# Shaping a minibinder against cyclic pyranopterin monophosphate synthase

Our target is cyclic pyranopterin monophosphate synthase.

Here is its sequence: MLTHIDTNGNAQMVDITEKNITQRLALATGLINMKYETLSLIQSQGHKKGDVLTVAKIAGIQAAKNTSNLIPLCHPISITGIEINFIIDMSASSITCTAKVECAGQTGVEMEALAAVSICLLTIYDMCKAVDRGMCISEIKLLEKSGGKAGDWMAR

And here is the minibinder we start from: SNDENNSEFTDEQLIMISDVFDELKKEVSPDASEEEVFELAKKKLRERGLKMTKGQTRMLRKVLKYFYDKLIGR

Predicted starting complex, target first:
């Protein structure tokens, strides 16, 4: 409930319990393991559903934008920046996804970054499941956040 | 860069593509063909100021096919 009280000549008082609008950043990561042959297909761009990683990036961006529809207590936010990168490791037969999400707002974007990574990896699974149903998504976690009253945080 | 075979999009361009796909979800008839949706996507991106290379245009078609299959029908 927002209340506006002016007792002495029209000075406006804003509810000071609201959080300040600040620059907010979160970085998340996750991993998908697969057969070597599946990873080779992704890297060669031979997969018939188009470039798997480009499709996954767009899906991750959409997930970050729609996190409030997925996580009940998350408020809608306007994302001002998002960067999604993939690191392919042929020796471990894996792809690492990182998502960095930025906004100017009153709440952090940790869930948006985590949702972006999660949906990127699920999209890779969805596109490749016909040739590799055994892919394993793991290690979805927050790496870093900054901004806001609680300050900065980094994973050990 | 200026290479017409470049098929990569910047992060800002990917966000723009995501926004266009949100609009397409709302506007496209279930009866629309893949080609109609692709031409509309190109038009909406051009209206937002994105001038695509030939490589980027081919990539957009590949990406859109995936989302078209999920958007219109199965």
């Amino acid at each position: 409930m927002l209340t506006h009280i002016d007792t002495n000549g029209n000075a406006q008082m804003v509810d000071i319990t609201e959080k300040n609008i600040t620059q907010r950043l979160a970085l998340a990561t996750g991993l998908i393991n697969m057969k070597y042959e599946t990873l080779s297909l992704i890297q060669s761009q031979g997969h018939k559903k188009g470039d798997v990683l480009t499709v996954a990036k767009i899906a991750g961006i959409q997930a970050a934008k729609n996190t409030s529809n997925l996580i009940p207590l998350c408020h809608p936010i306007s994302i001002t920046g998002i960067e999604i990168n993939f690191i392919i490791d042929m020796s471990a037969s894996s792809i690492t996804c990182t998502a960095k999400v930025e906004c100017a707002g009153q709440t952090g974007v940790e869930m948006e970054a985590l949702a972006a990574v999660s949906i990127c990896l699920l999209t890779i699974y969805d596109m490749c499941k016909a040739v590799d149903r055994g892919m394993c998504i793991s290690e979805i976690k927050l790496l870093e956040k900054s901004g806001g009253k609680a300050g900065d945080w980094m994973a050990r | 860069s200026n290479d017409e075979n470049n098929s990569e999009f910047t992060d800002e361009q990917l966000i723009m593509i995501s926004d266009v796909f949100d609009e397409l979800k709302k506007e496209v008839s279930p009866d629309a063909s893949e080609e109609e949706v692709f031409e509309l996507a190109k038009k909406k991106l051009r209206e937002r100021g994105l001038k695509m290379t030939k490589g980027q245009t081919r990539m957009l078609r590949k990406v859109l096919k995936y989302f078209y299959d999920k958007l219109i029908g199965r």

Every structure and outcome we discuss is predicted by computer rather than measured at the bench.

## 1. Position 18

We begin on the binder's first helix, with alanine in place of Ser18. The design ranks far better and becomes the parent sequence, the one we build on and compare against.

Serine rests against the target's Ile61 and hydrogen-bonds to its Gln62 and Lys65. Alanine keeps only the Ile61 contact, and nearby, binder Asp22 settles against Gln62 while losing a salt bridge to Lys65. Why might giving up polar bonds help? Alanine favors a helix, and its methyl group probably suits the greasy Ile61 better than a hydroxyl does.

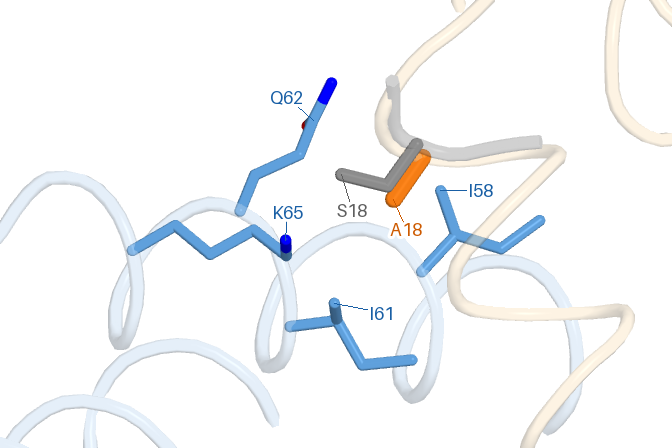
Alanine (orange) in place of Ser18 (gray), with target residues Ile58, Ile61, Gln62 and Lys65 in blue. Throughout, dashed lines are the polar contacts of just the one model drawn; the text counts only contacts that most of the models share.

## 2. Position 63

On the binder's third helix, we try methionine in place of Val63. The result is a large predicted loss, so valine stays.

Both side chains touch the target's Thr54, Val55 and Ile58, but binder Ile17 now loses contact with Ile58. Perhaps the longer methionine crowds this spot and displaces the first helix.

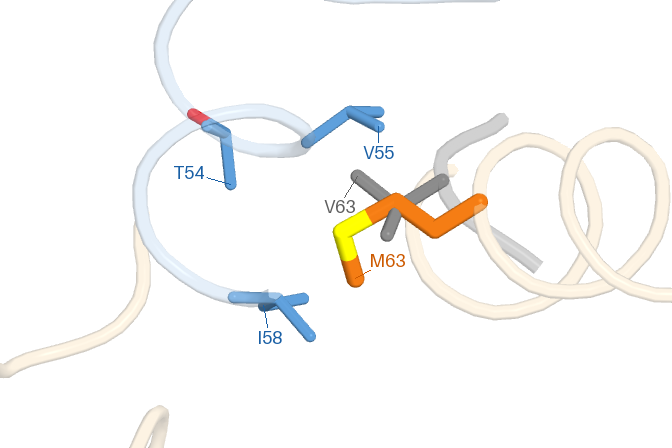
Methionine in place of Val63, beside target Thr54, Val55 and Ile58.

## 3. Positions 22 and 67

Now take methionine in place of Asp22 together with tyrosine in place of Phe67. This design ranks worse, and we keep neither change.

Methionine still touches the target's Gln62 but gives up aspartate's hydrogen bond. Tyrosine hydrogen-bonds to Gln62 and the backbone of target Ala59, and stays against Ile58, yet loses phenylalanine's contact with Val55. The new bonds may not repay the lost packing, although either change could be responsible.

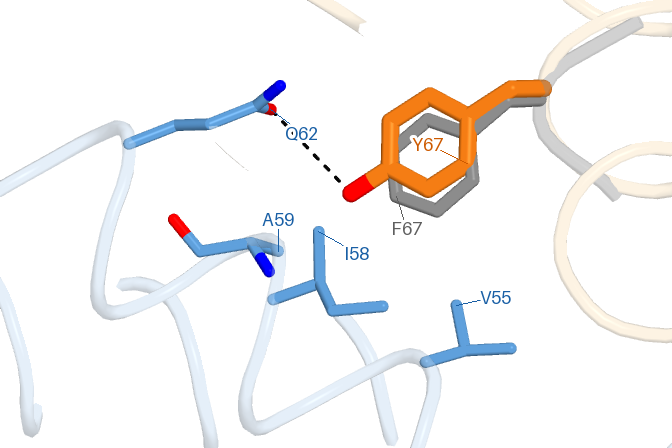
Tyrosine in place of Phe67, with target Val55, Ile58, Ala59 and Gln62.

## 4. Position 11

Asparagine in place of Asp11, on the first helix, is predicted to be advantageous, and it joins the parent sequence.

Aspartate holds a negative charge close to the target's Glu83, which is also negative. Asparagine keeps that contact with a neutral side chain of similar shape, and adds a hydrogen bond to the backbone of target Ile82. Relief of repulsion is the likely explanation.

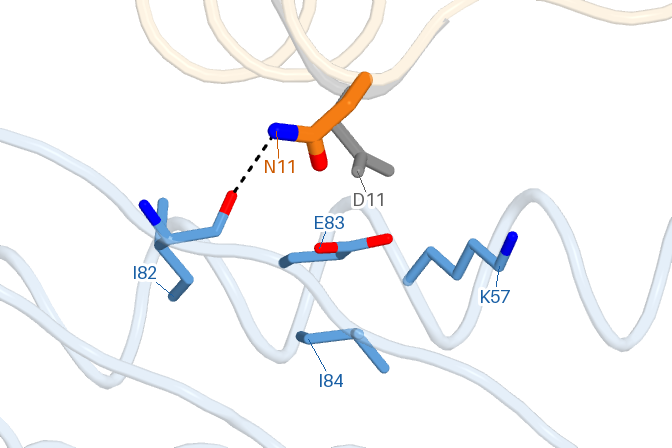
Asparagine in place of Asp11, near target Lys57, Ile82, Glu83 and Ile84.

## 5. Position 18

What about isoleucine in place of Ala18? This design is expected to be a much weaker binder, so we keep alanine.

Alanine sits against the target's Ile61, whereas with isoleucine the binder cannot be placed reliably, leaving no new contacts to inspect. Both residues are nonpolar, so I suspect there is too little room for a bulky, branched one.

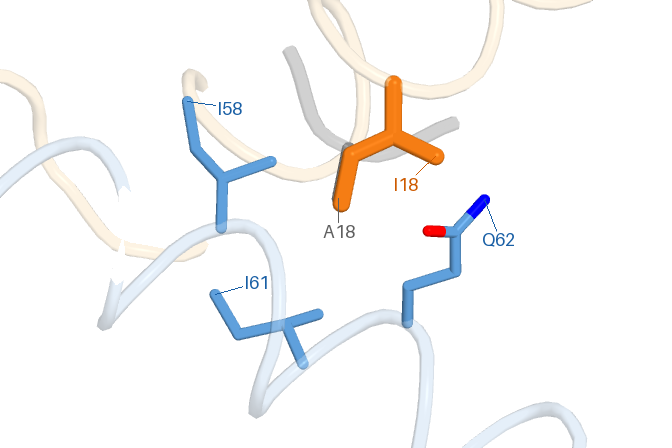
Isoleucine in place of Ala18, with target Ile58, Ile61 and Gln62.

## 6. Positions 14 and 63

Next come tryptophan in place of Leu14, on the first helix, and lysine in place of Val63. The pair ranks far worse and is dropped.

In the parent sequence, leucine lies against target Lys57 and Ile58, and valine against Thr54, Val55 and Ile58. The new design has no dependable predicted arrangement on the target. An oversized ring or a charge in a mostly nonpolar patch could each account for that.

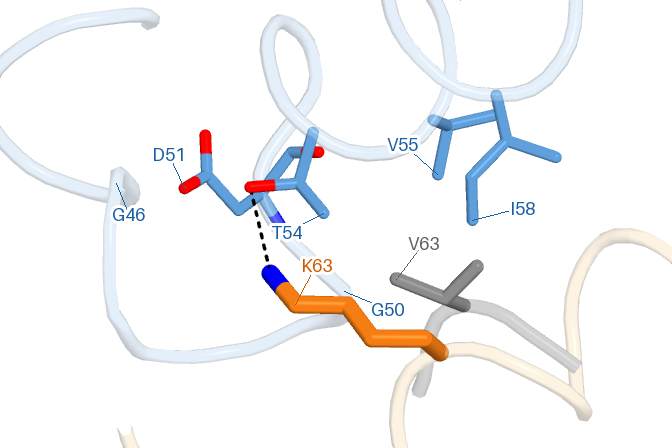
Lysine in place of Val63, with target Gly50, Asp51, Thr54, Val55 and Ile58 among the residues drawn.

## 7. Positions 50 and 71

Here we have phenylalanine in place of Leu50, in a binder loop, and isoleucine in place of Leu71, on the third helix. Together they bring a predicted gain, and both enter the parent sequence.

Neither position touches the target consistently, before or after. Elsewhere, binder Met59 moves from target Thr54 to Gly50, binder Asp22 loses a hydrogen bond to target Asn66, and binder Tyr66 leaves target Thr123. These contacts don't explain the gain, and we cannot credit either change alone.

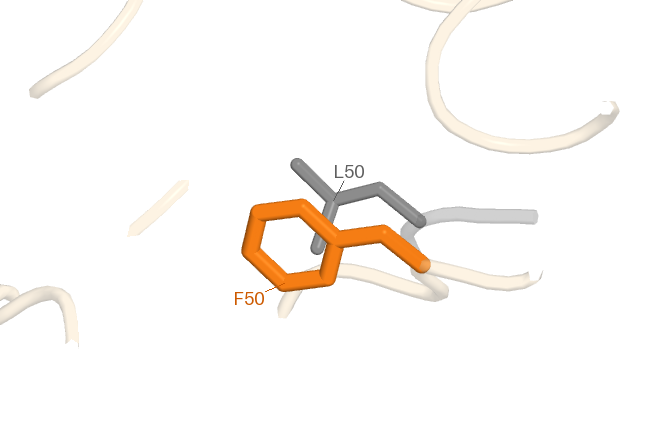
Phenylalanine in place of Leu50, with no target residue near enough to draw.

## 8. Position 66

Arginine in place of Tyr66, on the third helix, is predicted to be tolerated. With the ranking about level, tyrosine stays.

Both residues lie against the target's Val55 and Met127. Arginine has a long hydrocarbon stem below its charged tip, which plausibly stands in for the ring.

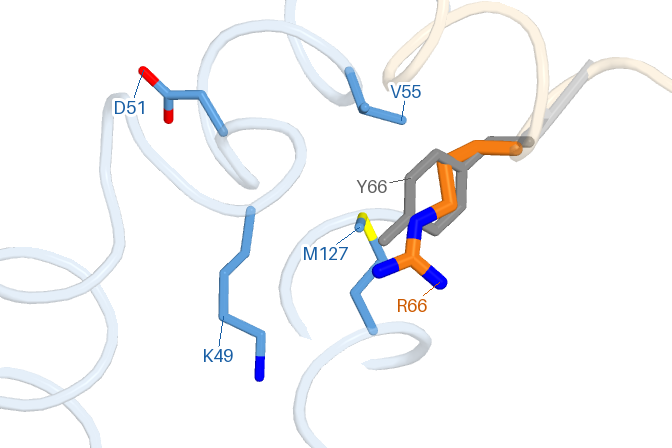
Arginine in place of Tyr66, beside target Lys49, Asp51, Val55 and Met127.

## 9. Position 67

One residue along, we try methionine in place of Phe67. The design ranks worse, and the parent sequence stands.

Phenylalanine spans the target's Val55, Ile58 and Gln62, while methionine reaches only Ile58. So being nonpolar seems insufficient here: a flexible chain covers less of this surface than a broad ring.

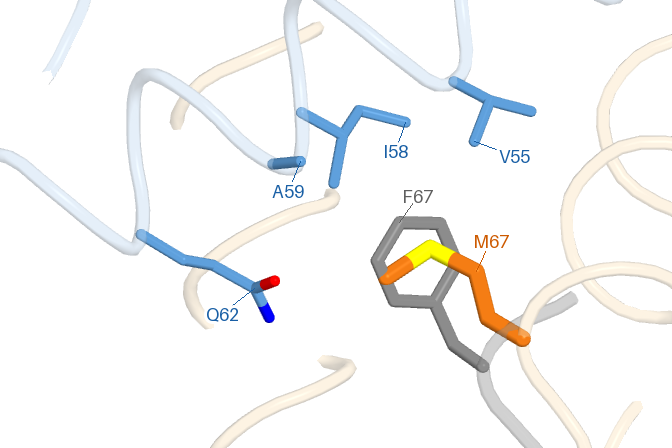
Methionine in place of Phe67, with target Val55, Ile58, Ala59 and Gln62.

## 10. Position 15

Back on the first helix, valine in place of Ile15 ranks about the same and is not carried forward.

Isoleucine bridges Ile61 on a target helix and Ile82 on a target strand. Valine, a carbon shorter, keeps only Ile61, which suggests that reaching Ile82 adds little.

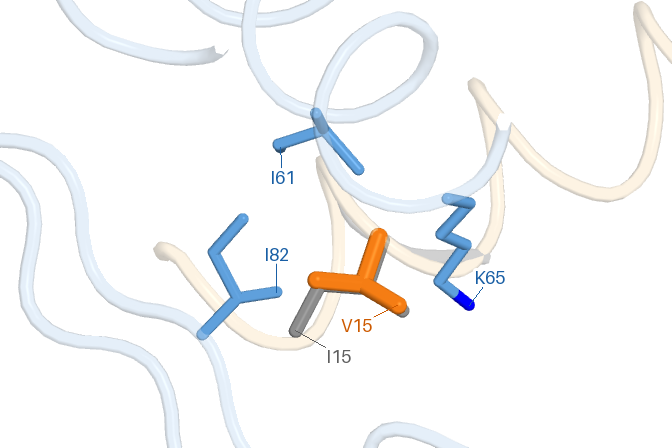
Valine in place of Ile15, near target Ile61, Lys65 and Ile82.

## 11. Position 67

Asparagine in place of Phe67 is predicted to be severely damaging, so phenylalanine remains.

Where the ring covers target Val55, Ile58 and Gln62, the small polar amide makes no lasting contact. Binder Asp22 gains a salt bridge to target Lys65, and binder Val63 reaches Ile58, apparently without compensating. Notice that from phenylalanine to methionine to asparagine, the ranking falls as coverage shrinks.

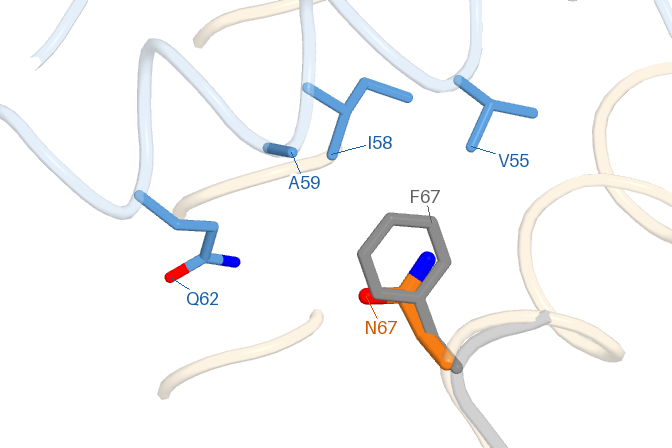
Asparagine in place of Phe67, with target Val55, Ile58, Ala59 and Gln62.

## 12. Positions 11 and 22

Consider lysine in place of Asn11 with glutamate in place of Asp22. There is no clear predicted gain or loss, and we adopt neither.

Lysine adds a salt bridge to the existing contact with target Glu83. Glutamate only grazes target Gln62, where aspartate makes a hydrogen bond. The effects may cancel, or removing the negative charge at position 11 may already supply most of the benefit.

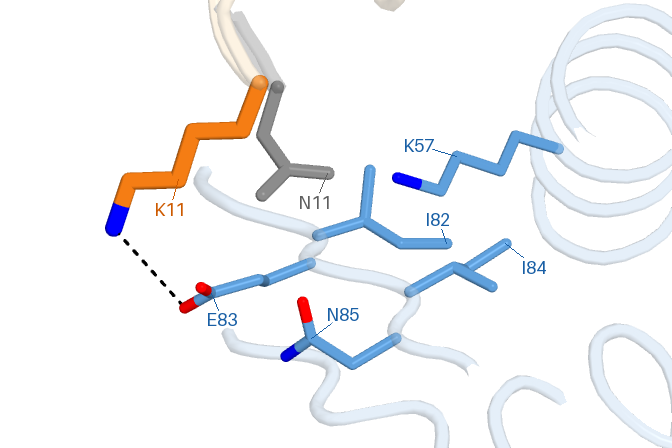
Lysine in place of Asn11, with target Lys57, Ile82, Glu83, Ile84 and Asn85.

## 13. Positions 59 and 63

On the third helix, we combine tyrosine in place of Met59 and isoleucine in place of Val63. The design ranks roughly level with the parent sequence, which we retain.

Methionine touches target Gly50. Tyrosine hydrogen-bonds to that residue's backbone and to target Asp51 and Thr54, also leaning on Thr54. Meanwhile, isoleucine keeps valine's contact with Thr54 but misses Val55, and binder Ile15 leaves target Ile61. Extra hydrogen bonds may simply be offsetting lost packing.

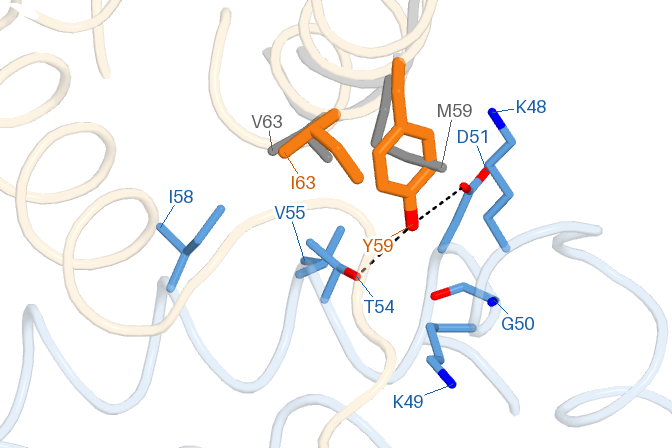
Tyrosine in place of Met59 and isoleucine in place of Val63, with target residues including Gly50, Asp51, Thr54 and Val55.

## 14. Positions 14 and 17

On the first helix, we pair lysine in place of Leu14 with valine in place of Ile17. This is expected to be a weaker binder, and we set it aside.

Both positions still touch target Ile58, and lysine keeps leucine's contact with target Lys57, but that brings positive charges together. Binder Met59 and Val63 also lose target Gly50 and Thr54, respectively. Repulsion is a reasonable suspect, though the smaller valine may contribute.

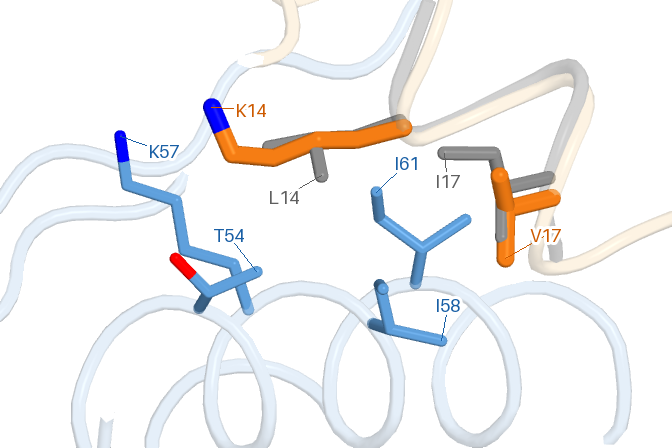
Lysine in place of Leu14 and valine in place of Ile17, with target Thr54, Lys57, Ile58 and Ile61.

## 15. Position 4

Proline in place of Glu4, in the binder's opening loop, is predicted to be neutral, so glutamate stays.

Glutamate has no consistent partner on the target. Proline meets target Phe86 and Ile88, and binder Asn5 gains a hydrogen bond to the Phe86 backbone. These additions don't show up in the ranking, perhaps because a loose chain end holds them poorly.

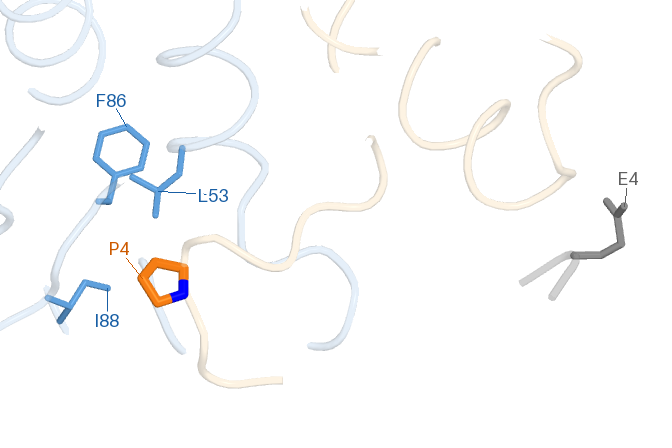
Proline in place of Glu4, with the old binder overlaid on the new pose, near target Leu53, Phe86 and Ile88.

## 16. Position 66

With histidine in place of Tyr66, the design ranks about the same, and the parent sequence is unchanged.

Histidine preserves the contacts with target Val55 and Met127 and adds a hydrogen bond to the backbone of target Lys49. As with arginine, the shared packing seems to matter more than the polar group.

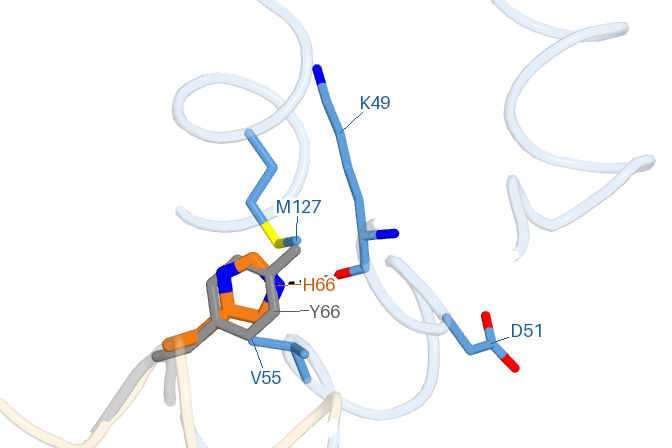
Histidine in place of Tyr66, beside target Lys49, Asp51, Val55 and Met127.

## What this target wants

Our best design is the seventh, carrying Asn11, Ala18, Phe50 and Ile71. It ranks far better than the start, and its interface is predicted with confidence.

Here is its sequence: SNDENNSEFTNEQLIMIADVFDELKKEVSPDASEEEVFELAKKKLRERGFKMTKGQTRMLRKVLKYFYDKIIGR

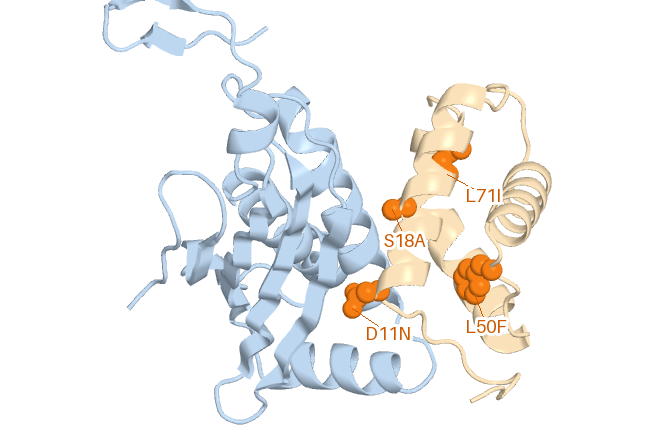
The whole final complex, with the target pale blue, the binder pale orange and the side chains that differ from the start as orange spheres.

The predictions favor a closely fitted nonpolar face against the target helix bearing Val55, Ile58 and Ile61. The binder supplies it with Leu14, Ile15, Ile17, Ala18 and Phe21 from its first helix, and Val63, Tyr66 and Phe67 from its third. The preferred side chains are tiny and nonpolar at 18, compact and branched at 63, and a plain aromatic ring at 67. Position 15 accepts valine, and position 66 accepts varied residues that still reach target Val55 and Met127.

At the edge, neutral asparagine is favored over aspartate at binder position 11, opposite target Glu83. Binder Asp19 pairs with target Lys65, and binder Asp22 with target Gln62, though neither is tested alone. Binder Phe50 and Ile71 are favored as a pair, for reasons the contacts don't reveal.

The predictions argue against bulk at 18, a long side chain at 63 and losing the ring at 67. Less certainly, they also warn against a positive charge beside target Lys57, and they offer no reward for added hydrogen bonds that come at the expense of nonpolar packing.